The target is an ASCH domain-containing protein, and the binder is a helical minibinder of 93 residues.

Target sequence: MDAMNRIWTPDQELRALSWKQPYGELMLYGKIETRTWPTKYRGWVLMCASKHPYFTDQLKRISGVDQIWRMGDYLPENPSHYEGNAFAIGYLVDCRPMQKEDENNCFVQYHPDLFCHVYENTHPINLIPWKGSQGWKKVDEATKKLIKYL

Starting binder sequence: MEKLNKLEKMLYKDLDLEEAKKVVKEVIKVFVKNEKVKEFFKKLGKSEEEVEKEALNLIEKAEKEYSDEEIVSSKLIRFARVLVLFIRELEKE

Folding the sequences together gives this model.
């Protein structure tokens, strides 16, 4: 119950990270994130959608039509317009090298330089305009006060 | 492209399950025969025939898993819409 019942509150640390769509939205459906860098950070992450257009060249990273099926099944008929906004909060619980069997949960092709970043307790929030940056960004107290779980 | 455009428009009409199956199967054929799509999956070690079989199996699985025809047709149509987007993204090169 403790790990499965995590809820972020404003008195806790919150770091921000940016996603290209549709991979940000897929985090709401249990996607395992992949990055070329490992991290020792464990904790709350504000998930932000970059300003890249939805369904761009990122579709070229898939490894099979089953991923196309799951994208159609999970994602809204009219894509959510999260770009340029923080849209969710999740708890980073693990970081490990990617394995071939992770492809379906990661929605990207295996590559030996990729690390899985595993999240739990991912939940949508009200959209908050957010300027993307490379890597981790600490979320200030003013922004924390704007966050409301949906 | 002309055939793909026509099929795409059909994916936004009110189709029953049998109509949806016909349209989606035609989208799959256009998808697997597209030269950019063939090249993409060849790099992944998958033949045109393997990709087509995998796509058709997803349709059969949905029909076995769900008894509600509107749910099945919705899933099929959504699948095909992303197949079309994938083709268009590959052809931007």

The site is a largely helical stretch of the target from F55 to P79, with Q109 nearby. It offers hydrophobic side chains such as V65, I68 and W69, and charged ones such as K60, D66, D73 and E77. All structures and binding effects here, however plausible, are computed rather than measured.

Every mutation is in the binder. Each mutant is made from, and compared with, the best design so far, called the reference.

## Mutant 1: positions 31, 54 and 79

With F31->E, E54->D and F79->V, predicted binding is greatly reduced, and no reliable pose emerges. In the reference, binder F31 lies against target V65 and I68, and binder F79 against I68 and W69, while binder E54 only grazes V65. Replacing one ring with a charge and shrinking the other probably strips this hydrophobic patch of its cover, though the effects cannot be separated.

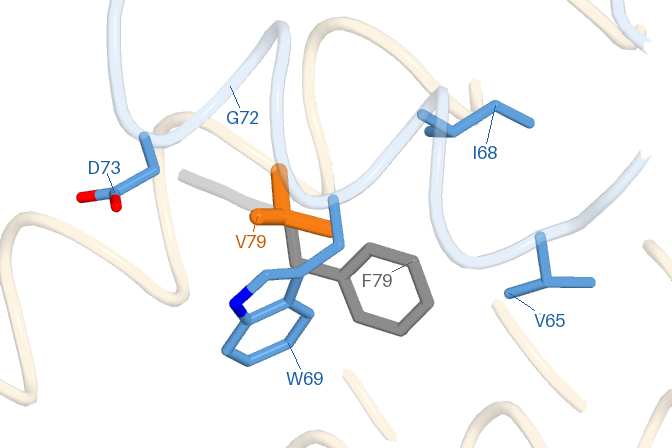
F79->V near target V65, I68 and W69, with the old side chain gray, the new one orange and target residues blue. The close-ups each come from a single predicted structure, whose polar contacts are dashed; a bond that most other predictions lack is treated as absent in the text.

## Mutant 2: positions 58 and 78

The pair L58->K and R78->K is predicted to bind worse. In helix 4, binder K58 keeps leucine's contacts with target V65 and W69 and adds a salt bridge to D66. In helix 5, however, K78 lacks arginine's hydrogen bond to the backbone of target L75. Binder F31 also leaves the hydrophobic patch, and binder K46 loses its bond to the target S63 backbone. These losses apparently outweigh the new ion pair.

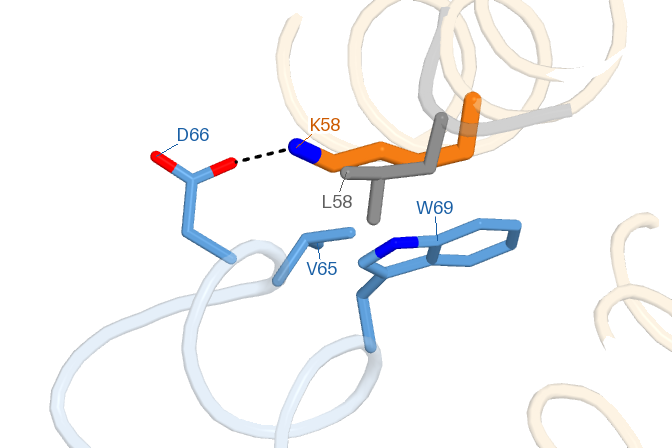
L58->K beside target V65, D66 and W69.

## Mutant 3: positions 59, 79 and 93

Predicted affinity is far lower for I59->F, F79->E and E93->K, and the complex cannot be modelled with confidence. Binder I59 is peripheral, just brushing target W69. Glutamate at 79 would put a charge against target I68 and W69, and lysine at 93 would turn a salt bridge with target K60 into a repulsion. Either could be costly.

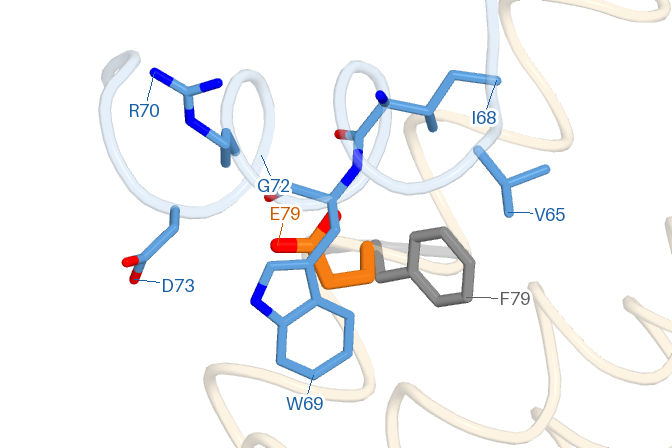
F79->E, with the mutant laid onto the reference pose, near target V65, I68 and W69.

## Mutant 4: positions 61, 62 and 85

Together, K61->E, A62->L and L85->E are predicted to weaken binding. Binder position 61 has no lasting target contact with either residue, and position 62 meets target W69 with both. The clearest change is at 85, where leucine rests on target F55 and glutamate does not, plausibly because a carboxylate is a poor partner for an aromatic face. Binder F31 also loses target V65.

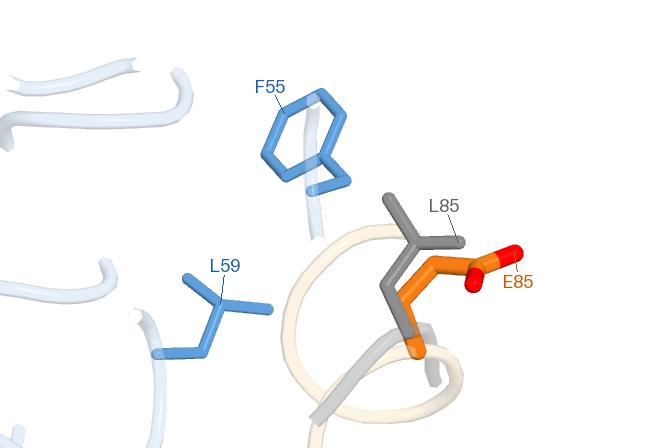
L85->E near target F55 and L59.

## Mutant 5: position 78

R78->K on its own is predicted to destabilize the complex. The binder's lysine still touches target G72 but loses the hydrogen bond to the L75 backbone. Arginine is longer and has more donor groups, which may let it reach a carbonyl that lysine misses in this setting.

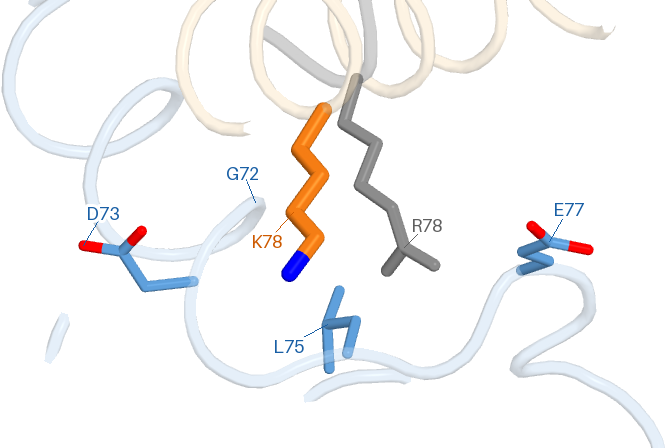
R78->K beside target G72, D73, L75 and E77.

## Mutant 6: positions 58, 78 and 85

Combining L58->K, R78->K and L85->A is predicted to strengthen binding greatly. Binder K58 pairs with target D66 and lies along W69, and A85 retains the contact with target F55. Binder K78 now hydrogen bonds to the backbone of target G72, D73 and L75. The contacts of binder F31 with target V65 and of binder K46 with target S63 are lost.

This mutant differs from mutant 2 only by L85->A, so alanine makes the difference in this background. A smaller nonpolar side chain may let helix 5 settle where K78 can reach the target backbone. All three mutations are carried into the new reference.

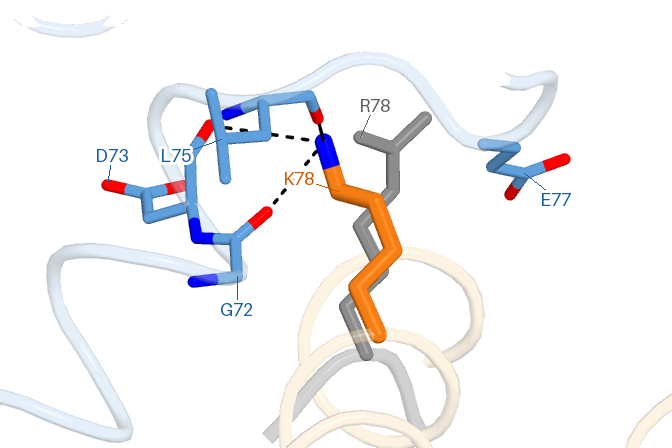
R78->K with target G72, D73, L75 and E77.

## Mutant 7: positions 44, 54 and 79

The mutant carrying L44->N, E54->V and F79->E is predicted to bind far worse and has no dependable pose. In the reference, binder L44 touches target S63 and Q109, E54 is marginal, and F79 covers target V65, I68 and W69. Every replacement of F79 so far accompanies an uncertain pose, which suggests that the ring anchors the interface, although it is never changed alone.

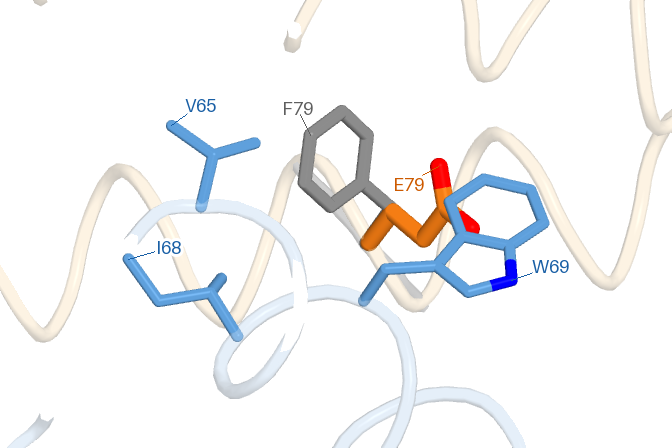
F79->E, with the mutant superimposed on the reference pose, beside target V65, I68 and W69.

## Mutant 8: positions 41, 82 and 93

F41->M, V82->Y and E93->Q give much lower predicted affinity. Binder M41 only skims target G64 and V65, where phenylalanine sits firmly, while Q93 moves into contact with target K60. Binder Y82 trades valine's contact with target I68 for F55, M71, G72 and L75, and binder K78 loses its bonds to the target D73 and L75 backbone. The tyrosine may be wedging helix 5 out of place: touching more residues need not mean fitting better.

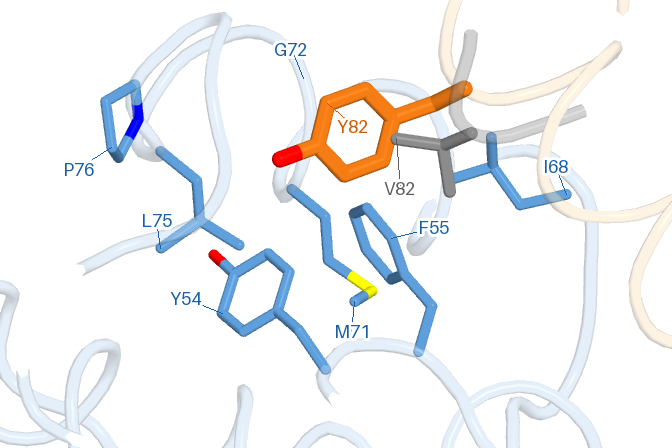
V82->Y among target F55, I68, M71, G72 and L75.

## Mutant 9: positions 82, 89 and 90

V82->A, E89->K and L90->W are predicted to destabilize the complex severely, leaving its arrangement uncertain. In the reference, binder V82 meets target I68, E89 lies against target T56 and hydrogen bonds to the D57 backbone, and L90 rests on target K60. A cavity, a reversed charge and added bulk along one helix could each contribute.

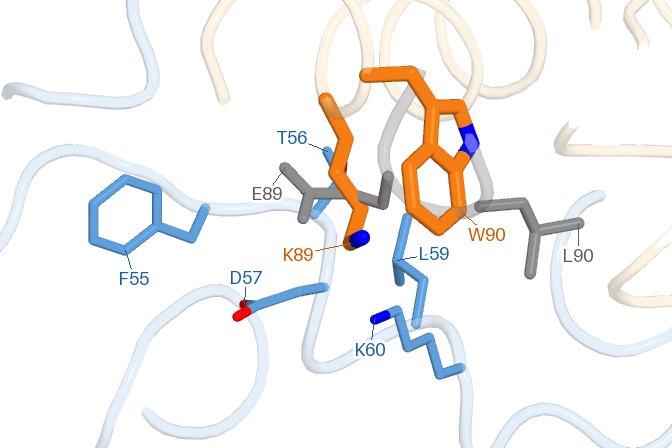
E89->K and L90->W near target T56, D57 and K60.

## Mutant 10: position 93

Predicted binding is sharply reduced by E93->Y alone. At the binder's C terminus, glutamate only brushes target K60, and tyrosine makes similarly faint contact with D57 and K60. Losing a negative charge near that lysine may matter, but the contacts do not explain so large an effect.

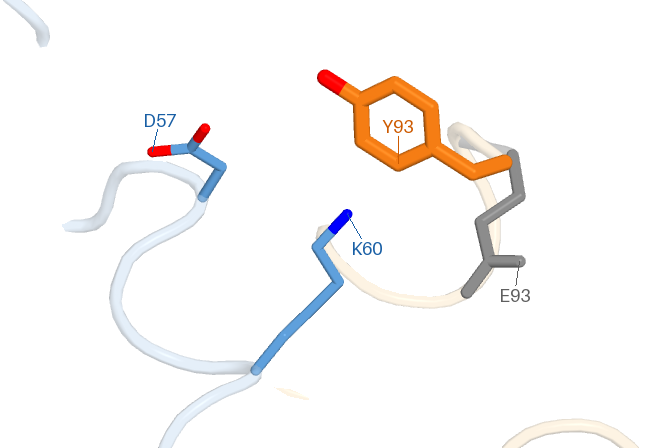
E93->Y near target D57 and K60.

## Mutant 11: position 31

The single mutation F31->W is predicted to weaken binding greatly. In helix 2, tryptophan keeps the contact with target I68 and adds V65. Elsewhere, binder F41 loses V65, and binder K78 gains a salt bridge to target E77 but loses its bond to the D73 backbone. The larger ring probably disturbs the fit of its neighbors, so being hydrophobic seems insufficient here.

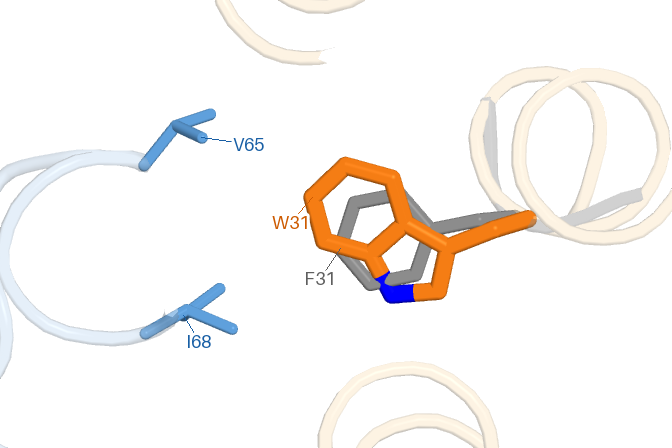
F31->W beside target V65 and I68, with the reference binder laid onto the new pose.

## Mutant 12: positions 41, 75 and 81

For F41->V, K75->T and R81->N, predicted affinity is much lower, and no trustworthy placement is found. In the reference, binder F41 covers target G64 and V65, K75 lies along target W69 and pairs with D73, and R81 grazes target E77. All three replacements are shorter, and two remove positive charge facing acidic residues, so several losses may add up.

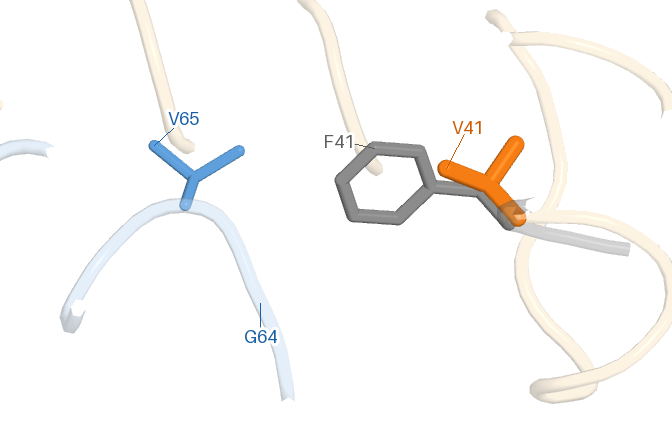
F41->V, with the mutant placed on the reference pose, near target G64 and V65.

## Mutant 13: position 81

With R81->K, predicted binding is improved. Where arginine hardly reaches target E77, the binder's lysine forms a salt bridge with it and hydrogen bonds to its backbone and to target N78. The charge is the same, so the gain probably comes from how the compact amino group fits this loop. Binder L44 loses target Q109, evidently at a tolerable cost. This mutant becomes the reference.

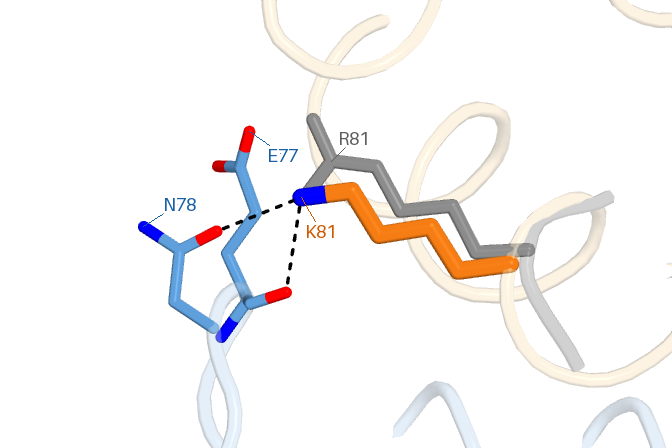
R81->K beside target E77 and N78.

## Mutant 14: positions 83 and 86

L83->F with F86->W is predicted to bind much worse. Both binder positions still touch target I68, and W86 keeps target L59, but it loses phenylalanine's contact with I62. Binder F31 also comes away from I68, and binder F40 from target K60 and I62. The added bulk seems to pry apart an already filled hydrophobic cluster.

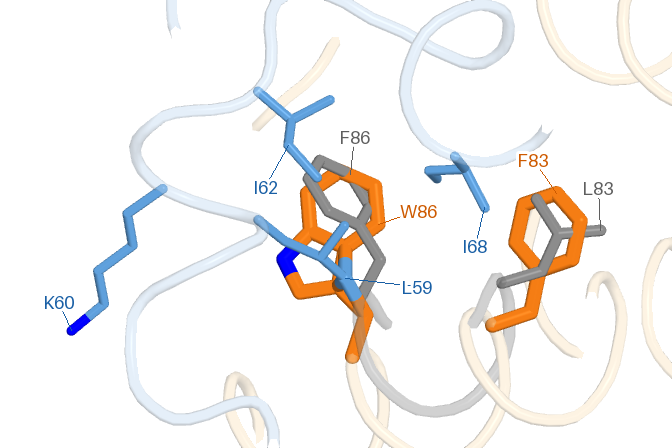
F86->W and L83->F near target L59, K60, I62 and I68.

## Mutant 15: positions 44 and 89

Predicted binding is strongly reduced with L44->I and E89->K. Binder I44 touches target S63 just as leucine does. Binder K89 keeps target T56 and adds L59, but lacks glutamate's hydrogen bond to the D57 backbone; a carboxylate can accept a bond from a backbone NH, whereas lysine's charged tip cannot. Binder F40, F41 and K78 each lose a contact too. Position 89 is the likelier cause, though it is not isolated.

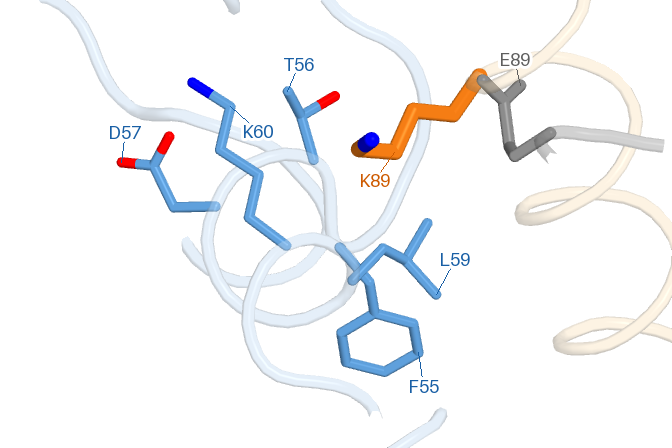
E89->K near target T56, D57 and L59.

## Mutant 16: positions 29 and 55

Predicted affinity is higher with K29->E and A55->T. Binder position 29 makes no persistent target contact before or after. In helix 4, threonine reaches firmly to target V65, which alanine only grazes, and may fill a small gap. Binder V82 gains contact with target F55 and binder E89 with target D57, while binder K78 loses target D73. An indirect contribution from E29 cannot be excluded, and both mutations enter the reference.

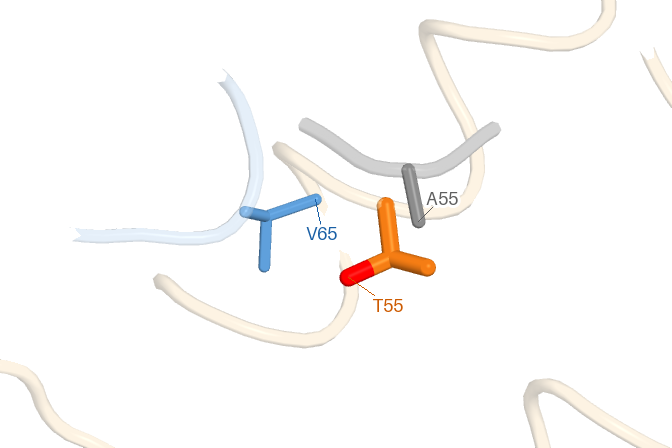
A55->T beside target V65.

## Mutant 17: position 75

K75->L is predicted to weaken binding. The binder's lysine lays its chain against target W69 and G72 and forms a salt bridge with D73. Leucine touches W69 and D73 but offers the aspartate no countercharge, which probably explains the result. The reference is retained.

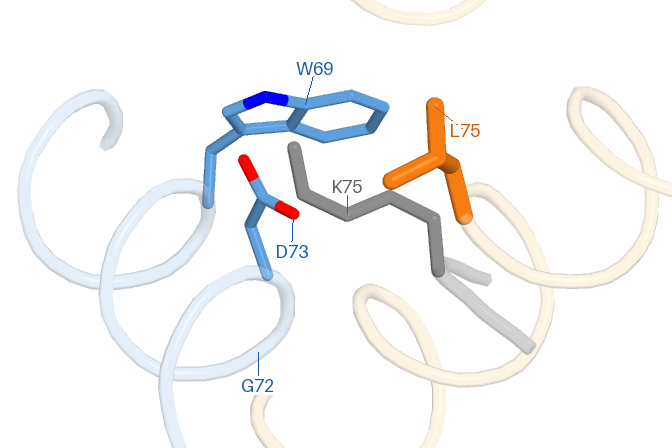
K75->L beside target W69, G72 and D73.

## The best design and what the target wants

The best design overall is mutant 16, which carries K29->E, A55->T, L58->K, R78->K, R81->K and L85->A. It is predicted to bind far better than the starting design, with a confidently modelled interface.

Final binder sequence: MEKLNKLEKMLYKDLDLEEAKKVVKEVIEVFVKNEKVKEFFKKLGKSEEEVEKETLNKIEKAEKEYSDEEIVSSKLIKFAKVLVAFIRELEKE

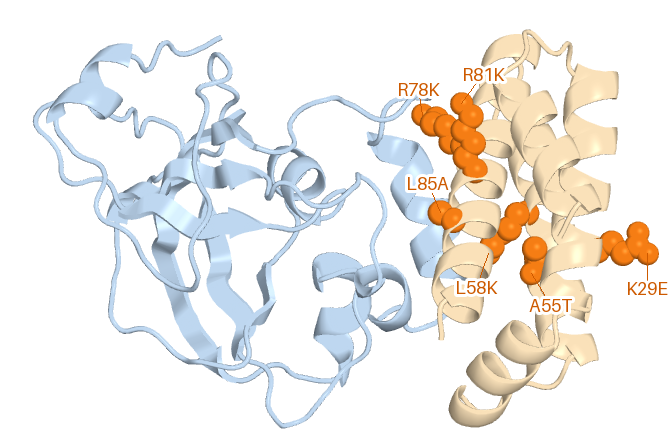
The whole final complex, with the target pale blue, the binder pale orange and the side chains that differ from the start as orange spheres.

The predictions favor a closely fitted hydrophobic center. Binder F79 covers target V65, I68 and W69, flanked by binder F31, F41, V82, L83 and F86. Small side chains suit the margins: binder T55 against target V65, and binder A85 against target F55.

Around this center, the predictions favor complementary charges. Binder lysines at 58 and 75 pair with target D66 and D73, and those at 78 and 81 hydrogen bond to the target's G72 to N78 segment. Lysine at 78 is favored only in company with A85 and K58. At the binder's C-terminal end, glutamates at 89 and 93 suit the target's D57 backbone and K60, respectively.

The changes to avoid, according to these predictions, are charging or shrinking the hydrophobic center, enlarging binder positions 31, 82, 83 or 86, and removing the charges at 75, 89 or 93. Single mutations support this advice at 31, 75 and 93, while the rest is inferred from combinations.